Designing a minibinder against bacterial amino-acid acetyltransferase

This site on a bacterial amino-acid acetyltransferase poses a problem of mixed chemistry. A helix and neighbouring strands present aromatic and aliphatic side chains among acidic and basic ones, with the ends of the chain close by. A binder has to cover nonpolar surface while leaving the surrounding charges with either a partner or access to water.

The target sequence is: MEEKSIFRDAEQADWPAIEALLQSAALPLDGARECLANFIVGEADGALCCVAGFEHYGRHGLLRSVAVSESMRGRGVGERLLDAIKFRANSHRISSLYLLTTTASHFFVSRGFTHIERVEVPIAVHASLEFKGVCPASANAMVAYLN

The starting binder, 66 residues long, is: DEDSVRFYASEFGKLSAEEVFDFVKRKAGDRFSEELVREYLEAREAGDEKRALEAFKKVLKLFMPN

The two are predicted to dock like this:
């Protein structure tokens, strides 16, 4: 049997499992289903264990919906998932990935994201529902440059 | 790790030849090797999955040396 990555393209049929992961992580669902084409999921033992995606804004992306199931935390899955989604974004000509987070800043700092002011996020990215009230105003903006 | 490499190879397989050249030039800078990229693309075009994966690994080292 050939070795395959645990990561694969998200499909519409995955939505119920993705929804459950996002809800268990207290992450917003608004807008996520509409951009599933940019989402990666991971599988373990026949079940989805993680998800990450981005919204596409020209050469900019908004990383969103990053969740790892409780049973898979602490195994490096989050790190590999983030590397995978960054690679996908960069191969789609995205050169900068932005995100909003309230409580996960340490995780993202250790994986190449740095803090920025919300006003420094490109105006095109502000079209996202996350900037229009879905994420709380206290959420921190961060960026990773992919070049 | 091998899991990541197989995913990256799958992502590259979605790119046109021109997109592959552009991406590798951008990422590798002075380390860019036209010959390694051509080797990968030739193996991919031939449908030789094993040769393509091995060639892909060499291309990957141009900008992800770890």
């Amino acid at each position: 049997m050939e070795e395959k990555s645990i990561f694969r393209d998200a499909e519409q049929a995955d939505w119920p499992a993705i929804e459950a992961l996002l809800q268990s992580a207290a992450l917003p669902l608004d807008g996520a289903r509409e951009c599933l084409a940019n989402f990666i999921v991971g599988e373990a033992d026949g079940a989805l264990c993680c998800v990450a995606g981005f919204e596409h804004y020209g050469r900019h992306g908004l990383l969103r919906s990053v969740a790892v199931s409780e049973s898979m935390r602490g195994r490096g899955v989050g790190e590999r998932l983030l590397d995978a989604i960054k690679f996908r974004a960069n191969s789609h000509r995205i050169s900068s990935l932005y995100l909003l987070t309230t409580t996960a800043s340490h995780f993202f700092v250790s994986r190449g994201f740095t803090h920025i002011e919300r006003v420094e996020v490109p105006i095109a990215v502000h079209a996202s529902l996350e900037f229009k009230g879905v994420c709380p105003a206290s959420a921190n903006a961060m960026v990773a440059y992919l070049n | 790790d091998e899991d990541s490499v197989r995913f990256y190879a799958s992502e590259f397989g979605k790119l046109s030849a021109e997109e592959v050249f552009d991406f590798v030039k951008r990422k590798a800078g002075d380390r860019f090797s036209e010959e390694l990229v051509r080797e990968y693309l030739e193996a991919r075009e031939a449908g030789d999955e094993k040769r393509a994966l091995e060639a892909f690994k060499k291309v990957l080292k141009l900008f992800m040396p770890n």

All structures and binding outcomes here are computed, not measured. In the starting model, the binder's first helix lies across the target's N-terminal segment and the helix bearing target A84, F87 and R88, while its second helix reaches target N90, S91 and the C-terminus. Each step makes two changes to the best design so far, initially the starting binder.

Step 1 changes E to Q at position 11 and E to K at position 19. Binder E11, in the first helix, rests against target F87 and R88 and forms a salt bridge with R88, though it lies near the like-charged target D9. Binder E19, in the second helix, grazes target R93. The predicted outcome, compared with the start, is a large loss, and the changes are dropped. The variant cannot be placed reliably on the target. Removing the salt bridge and putting lysine near an arginine are both plausible causes.

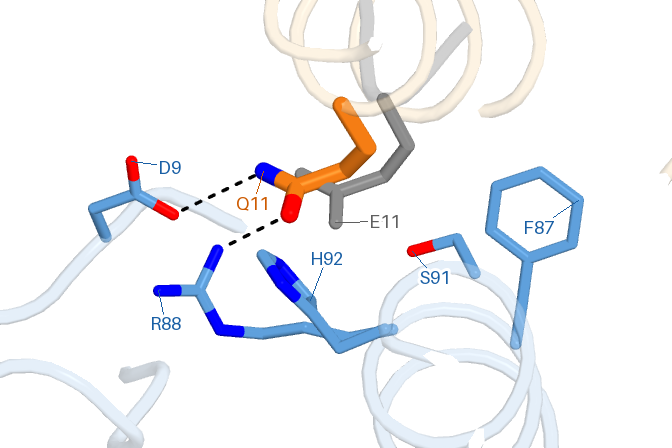
E to Q at position 11, with the old side chain gray, the new one orange, and target D9, F87, R88, S91 and H92 blue. Throughout, dashed lines are the polar contacts of just the one model drawn; a bond that most other predictions lack is treated as absent in the text.

Step 2 changes two loop residues, D to E at position 30 and M to F at position 64. Binder D30 has no lasting contact, while M64 leans on target F87. With these in place, the target is predicted to be engaged less well, so the starting design stays. Neither new residue holds a contact, and binder D3 loses hydrogen bonds to target S5 and I6. A rigid ring may be unable to settle where flexible methionine does.

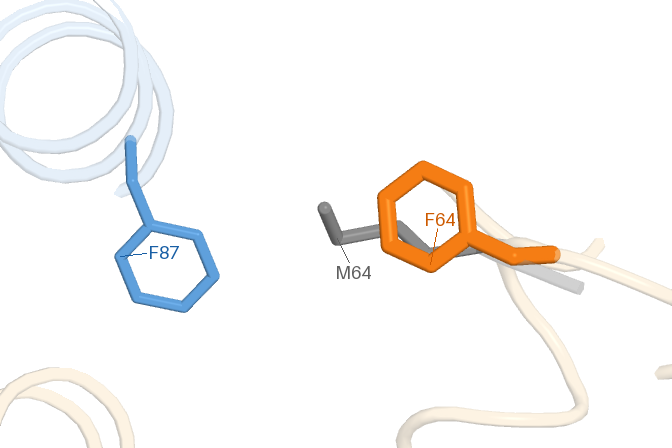
M to F at position 64, with target F87.

Step 3 changes L to R at position 15, in the loop after the first helix, and E to A at position 19. The old residues only brush target S91 and R93, respectively. In this model, the pair leaves the binder much worse at binding and is set aside. No dependable bound arrangement emerges, so contacts offer no explanation, although both changes make the binder more positive near target R93.

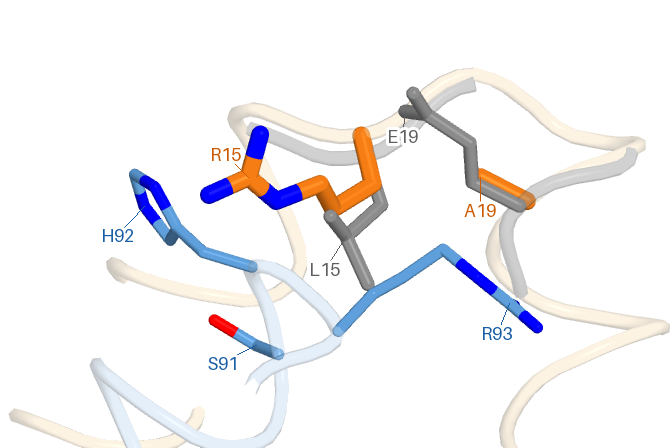
L to R at position 15 and E to A at position 19, with target S91, H92 and R93.

Step 4 changes D to L at position 3 and L to I at position 60. Binder D3, early in the first helix, hydrogen bonds to target S5 and the I6 backbone and pairs with target R80. Binder L60, in the fourth helix, just reaches target F87. Predicted affinity is neither appreciably raised nor lowered, and the pair is not kept. Binder L3 lies against target K4 and I6, I60 makes no steady contact, Y8 gains target A84, and R6 releases target E3. New nonpolar contact may offset the lost polar bonds.

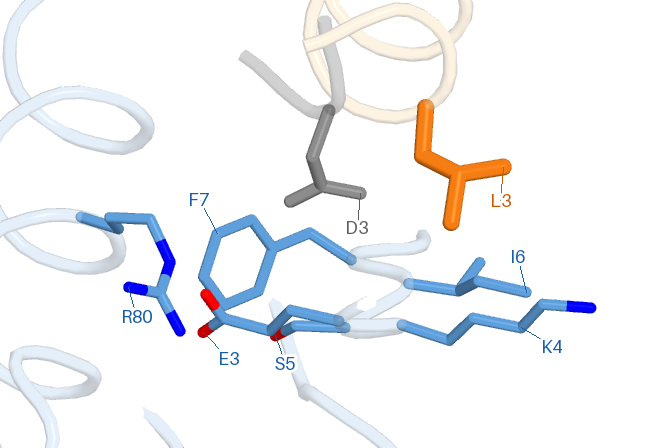
D to L at position 3, with target K4, S5, I6 and R80.

Step 5 changes S to M at position 4 and S to R at position 10, both in the first helix. Binder S4 scarcely meets target R80, and S10 has no regular partner. The computed verdict is a greatly improved binder, which becomes the best design so far. Binder M4 now fits against target F7, R80, D83 and A84, while R10 hydrogen bonds to the backbone of target F7. Both longer side chains probably reach surface that serine cannot, methionine burying it and arginine satisfying a backbone carbonyl. Their shares of the gain cannot be separated.

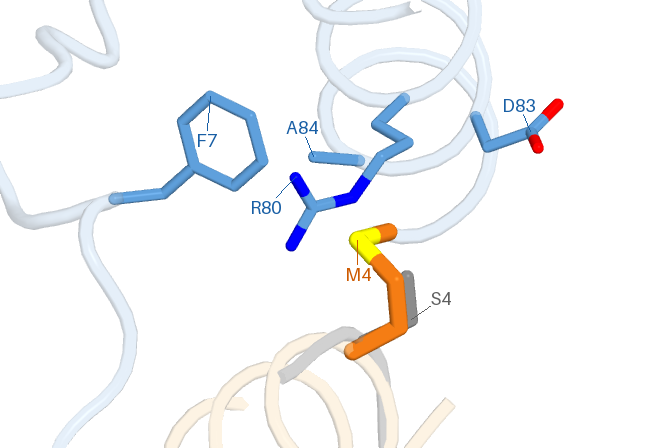
S to M at position 4, with target F7, R80, D83 and A84.

Step 6 changes F to M at position 7 and F to Q at position 23. Binder F7, in the first helix, covers target F7, I40 and A84, and binder F23, in the second, covers target F87, N90 and S91. Against the best design so far, the predicted outcome is a large loss, and both are discarded. Binder M7 no longer reaches target A84, and Q23 retains only target S91, adding a hydrogen bond to its backbone. That bond seems poor compensation for the surface two rings bury.

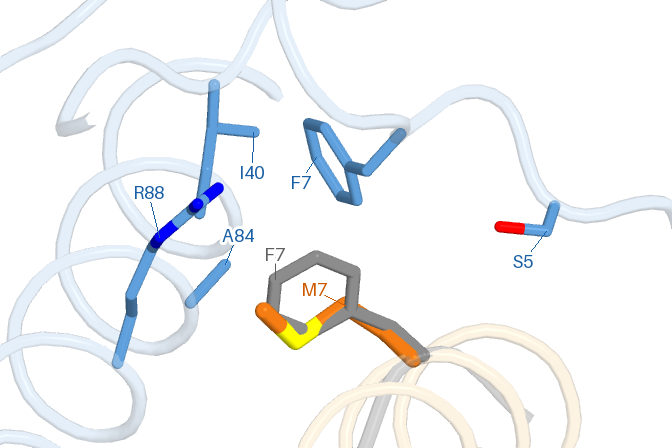
F to M at position 7, with target F7, I40 and A84.

Step 7 changes K to R at position 14 and K to I at position 27. Binder K14, ending the first helix, pairs with target D9 near target R88. Binder K27, in the second helix, hydrogen bonds to target N90 and the L146 backbone. With this pair in place, modelled engagement is worse, and the lysines stay. Binder R14 preserves the salt bridge, whereas I27 trades both hydrogen bonds for contact with target N147. Losing a donor at this polar edge is the likelier cause.

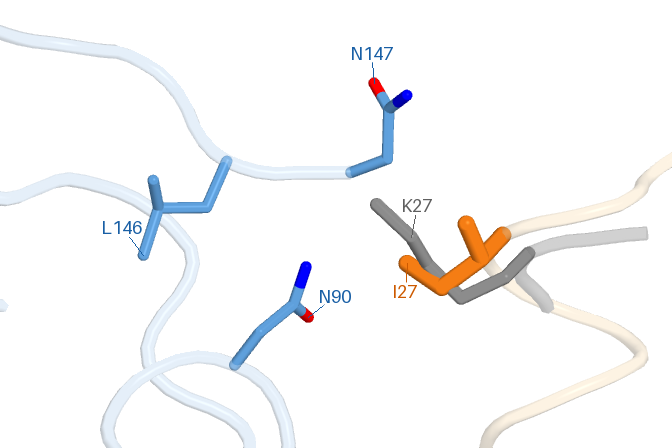
K to I at position 27, with target N90, L146 and N147.

Step 8 changes E to A at position 42 and K to E at position 50, in the third and fourth helices, where neither steadily touches the target. In this model, the binder appears no better or worse at binding, and the changes are not carried forward. The new residues also lack contacts, which probably explains their small effect.

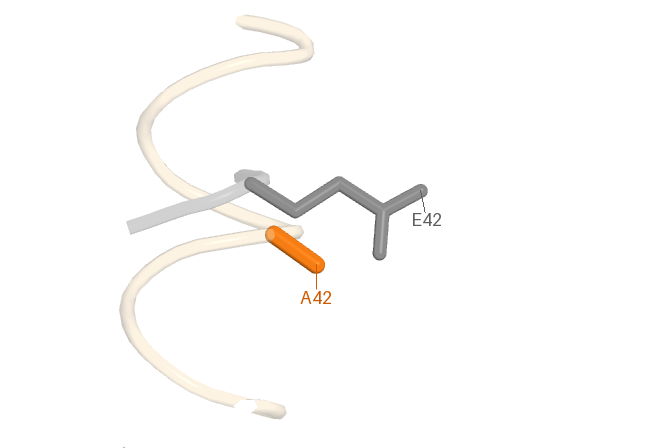
E to A at position 42, with no target residue close enough to draw.

Step 9 changes A to F at position 9, in the first helix, and A to L at position 43, in the third. Neither alanine has a target partner. Relative to the best design so far, expected affinity is essentially level, so the alanines remain. The larger side chains find no partner either, suggesting that hydrophobic bulk adds little unless it meets the target.

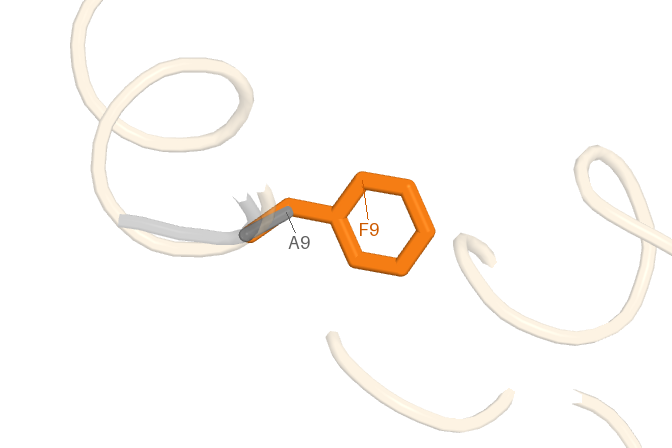
A to F at position 9, with no target residue near enough to show.

Step 10 changes D to A at position 3 and E to D at position 49. Binder D3 bonds with target S5, I6 and R80, and E49, in the fourth helix, sits near the like-charged target E2. The predicted verdict is an equivalent binder, which is not adopted. Binder A3 only skims target K4 and S5, and D49 is out of steady contact. The bonds of D3 may be worth little in competition with water, or reduced repulsion at position 49 may mask their loss.

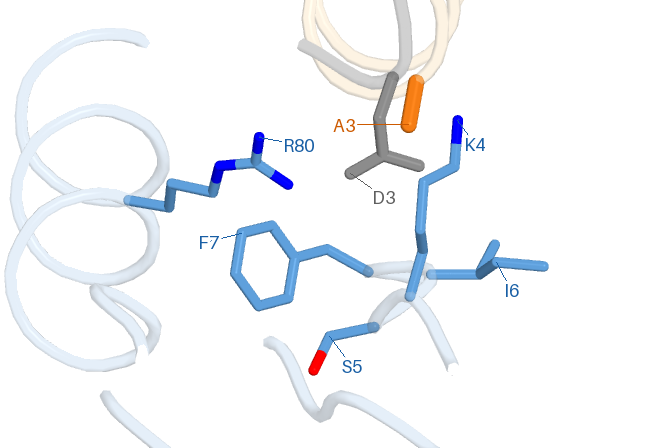
D to A at position 3, with target K4, S5, I6 and R80.

Step 11 changes F to M at position 7 and R to W at position 26. Binder F7 sits on target F7, I40 and A84, while R26, in the second helix, hydrogen bonds to the target N90 backbone near target R93. The computed outcome is a large loss, and the pair is dropped. Binder M7 keeps all three partners and W26 lies against target N90, R93 and S95, but the hydrogen bond disappears and binder F23 leaves target F87. Tryptophan may displace its neighbour, and methionine may fill position 7 less well than a ring.

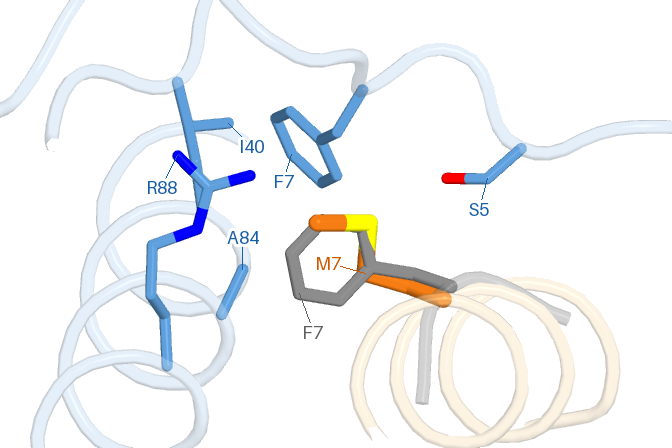
F to M at position 7, with target S5, F7, I40, A84 and R88.

Step 12 changes E to T at position 49 and F to M at position 63, both in the fourth helix. Binder E49 is near the acidic target E2, and F63 grazes target F87. With these in place, the target is predicted to be engaged better, and this becomes the best design so far. Binder T49 lightly touches target M1 and E2, and M63 has no steady contact. Relief of repulsion may contribute, but that repulsion also vanishes in steps 8 to 10 without a gain, so the contacts do not fully explain the result.

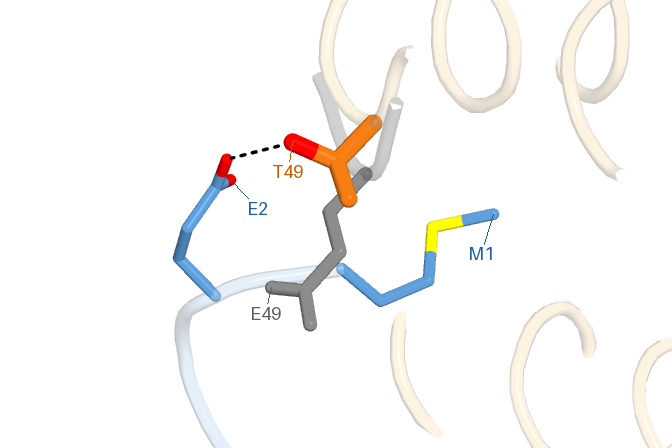
E to T at position 49, with target M1 and E2.

Step 13 changes T to D at position 49 and L to V at position 60. Binder T49 has marginal contact with target M1 and E2, as L60 does with target F87. In this model, the binder appears far worse at binding, and neither change is kept. Neither new residue holds a contact, but so little is lost that the reason is unclear. Both favor helices only weakly, so a disturbed fourth helix is possible, although aspartate is tolerated in step 10.

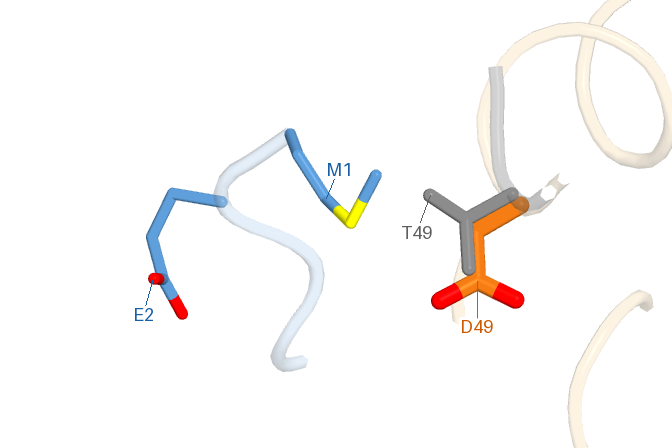
T to D at position 49, with target M1 and E2.

Step 14 changes E to D at position 11 and L to W at position 60. Binder E11 lies along target F87 and R88 and pairs with the latter, while L60 brushes target F87. Predicted affinity is sharply lowered, and the pair is discarded. Binder D11 keeps the salt bridge but loses the packing. Binder W60 reaches target F87, and some contacts form elsewhere, but D1 and D3 lose bonds to target R80 and S5, respectively. The shorter acid, the bulky ring or both may shift how the binder sits.

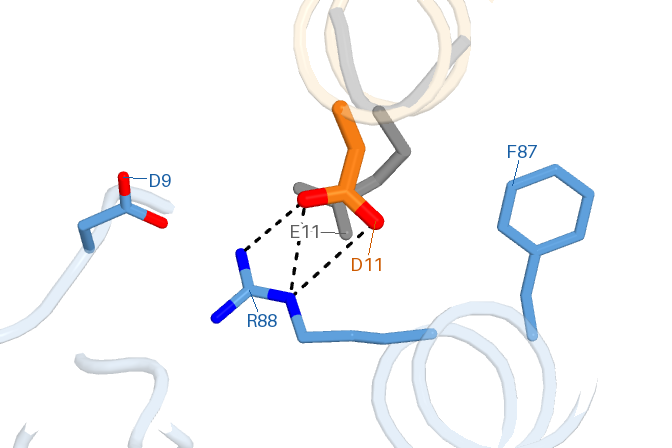
E to D at position 11, with target D9, F87 and R88.

Step 15 changes F to I at position 7 and E to Y at position 11, replacing the ring over target F7, I40 and A84 and the acid paired with target R88. The modelled verdict is a badly impaired binder, which is set aside. Binder Y11 hydrogen bonds to target D9 and touches target I40, F87 and R88, but I7 misses target I40 and binder F12 loses target F87. Tyrosine's added contacts apparently cannot replace the salt bridge and the original aromatic fit.

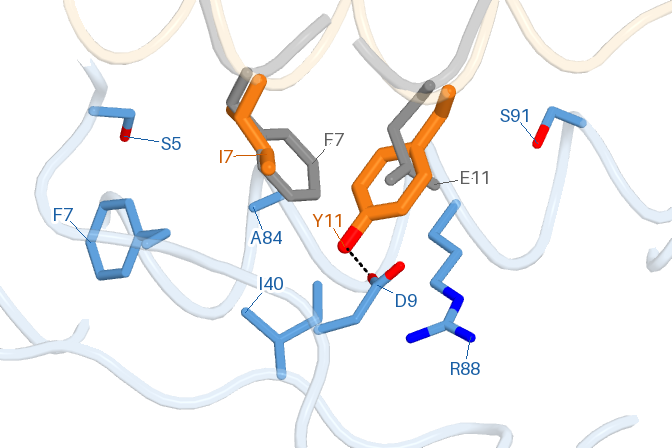
E to Y at position 11 and F to I at position 7, with target F7, D9, I40, A84 and R88.

Step 16 changes E to T at position 11 and F to A at position 23. Both old residues touch target F87, with E11 also meeting target R88 and F23 target N90 and S91. Compared with the best design so far, the predicted outcome is a loss, and both changes are dropped. Binder T11 still contacts target F87 and R88 but forms no salt bridge, and A23 falls short of the target. The missing charge and missing ring could each account for it.

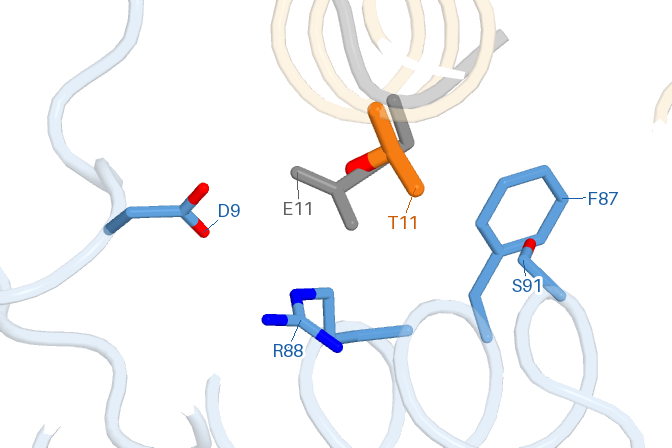
E to T at position 11, with target D9, F87, R88 and S91.

Step 17 changes R to Q at position 6 and E to R at position 11. These first-helix residues form salt bridges with target E3 and R88, respectively. With the pair in place, computed engagement is far worse, and it is not retained. Binder Q6 has no lasting contact, while R11 keeps its packing and pairs with target D9 but brings positive charge beside target R88. The new pairing probably cannot repay that repulsion and the lost bridges.

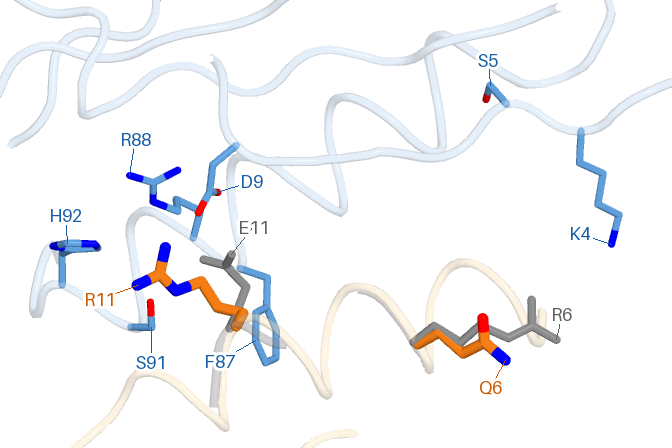
E to R at position 11 and R to Q at position 6, with target K4, S5, D9, F87 and R88.

Step 18 changes R to K at position 6 and Y to M at position 8. Binder R6 pairs with target E3, and Y8, in the same helix, rests on target F87. In this model, the changes leave the binder worse at binding and are dropped. Binder K6 loses target E3 despite keeping its charge, while M8 still meets target F87. Since R6 contacts lapse in step 4 without a net penalty, the missing aromatic face may matter, as may lysine's shorter reach.

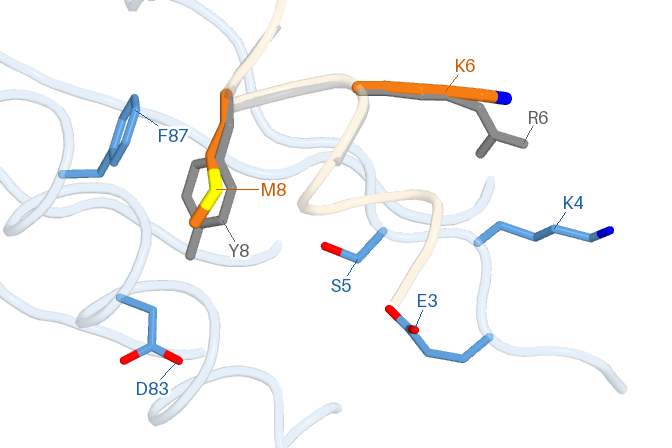
R to K at position 6 and Y to M at position 8, with target E3, K4, S5, D83 and F87.

Step 19 changes L to A at position 15 and F to V at position 23. Binder L15 skims target S91, and F23 spans target F87, N90 and S91. Relative to the best design so far, predicted affinity is greatly lowered, and the pair is not kept. Binder A15 loses contact, V23 reaches only target S91, and K27 gives up its hydrogen bond to target N90. The smaller side chains probably leave this end of the interface underfilled.

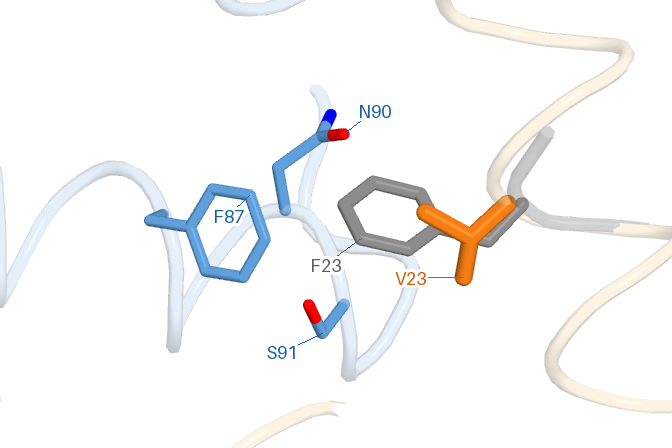
F to V at position 23, with target F87, N90 and S91.

The best design overall comes from step 12 and is predicted to bind far better than the start. It carries S to M at position 4, S to R at position 10, E to T at position 49 and F to M at position 63.

Its sequence is: DEDMVRFYAREFGKLSAEEVFDFVKRKAGDRFSEELVREYLEAREAGDTKRALEAFKKVLKLMMPN

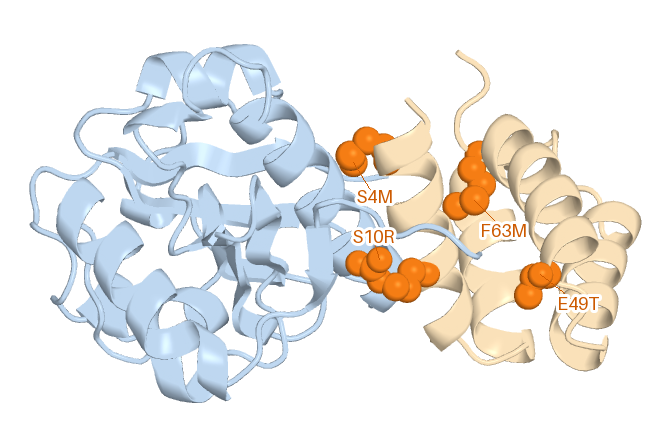
The final complex, with the target pale blue, the binder pale orange and the side chains that differ from the start as orange spheres.

The predictions favor a binder that covers the target's nonpolar centre with large side chains: methionine at position 4 and phenylalanine at 7 over target F7 and A84, and aromatics at 8, 12 and 23 with methionine at 64 around target F87. At position 11 they favor glutamate, the only residue tried that is modelled both to pack there and to form a salt bridge with target R88. At the rim they favor long polar side chains, with binder R6 meeting target E3, R10 the backbone of target F7, K14 target D9, and R26 and K27 target N90. Binder T49 and M63 are favored together, for uncertain reasons. Because every change comes paired with another, each single-position preference is an inference.

Changes at binder positions 3, 9, 42, 43 and 50 show little predicted effect. The models argue against replacing the rings at 7 and 23, shortening, neutralizing or reversing the acid at 11, and exchanging the hydrogen-bond donors at 26 and 27 for hydrophobic bulk. They also suggest caution with binder L15 and L60, which hardly reach the target yet each figure in two large predicted losses.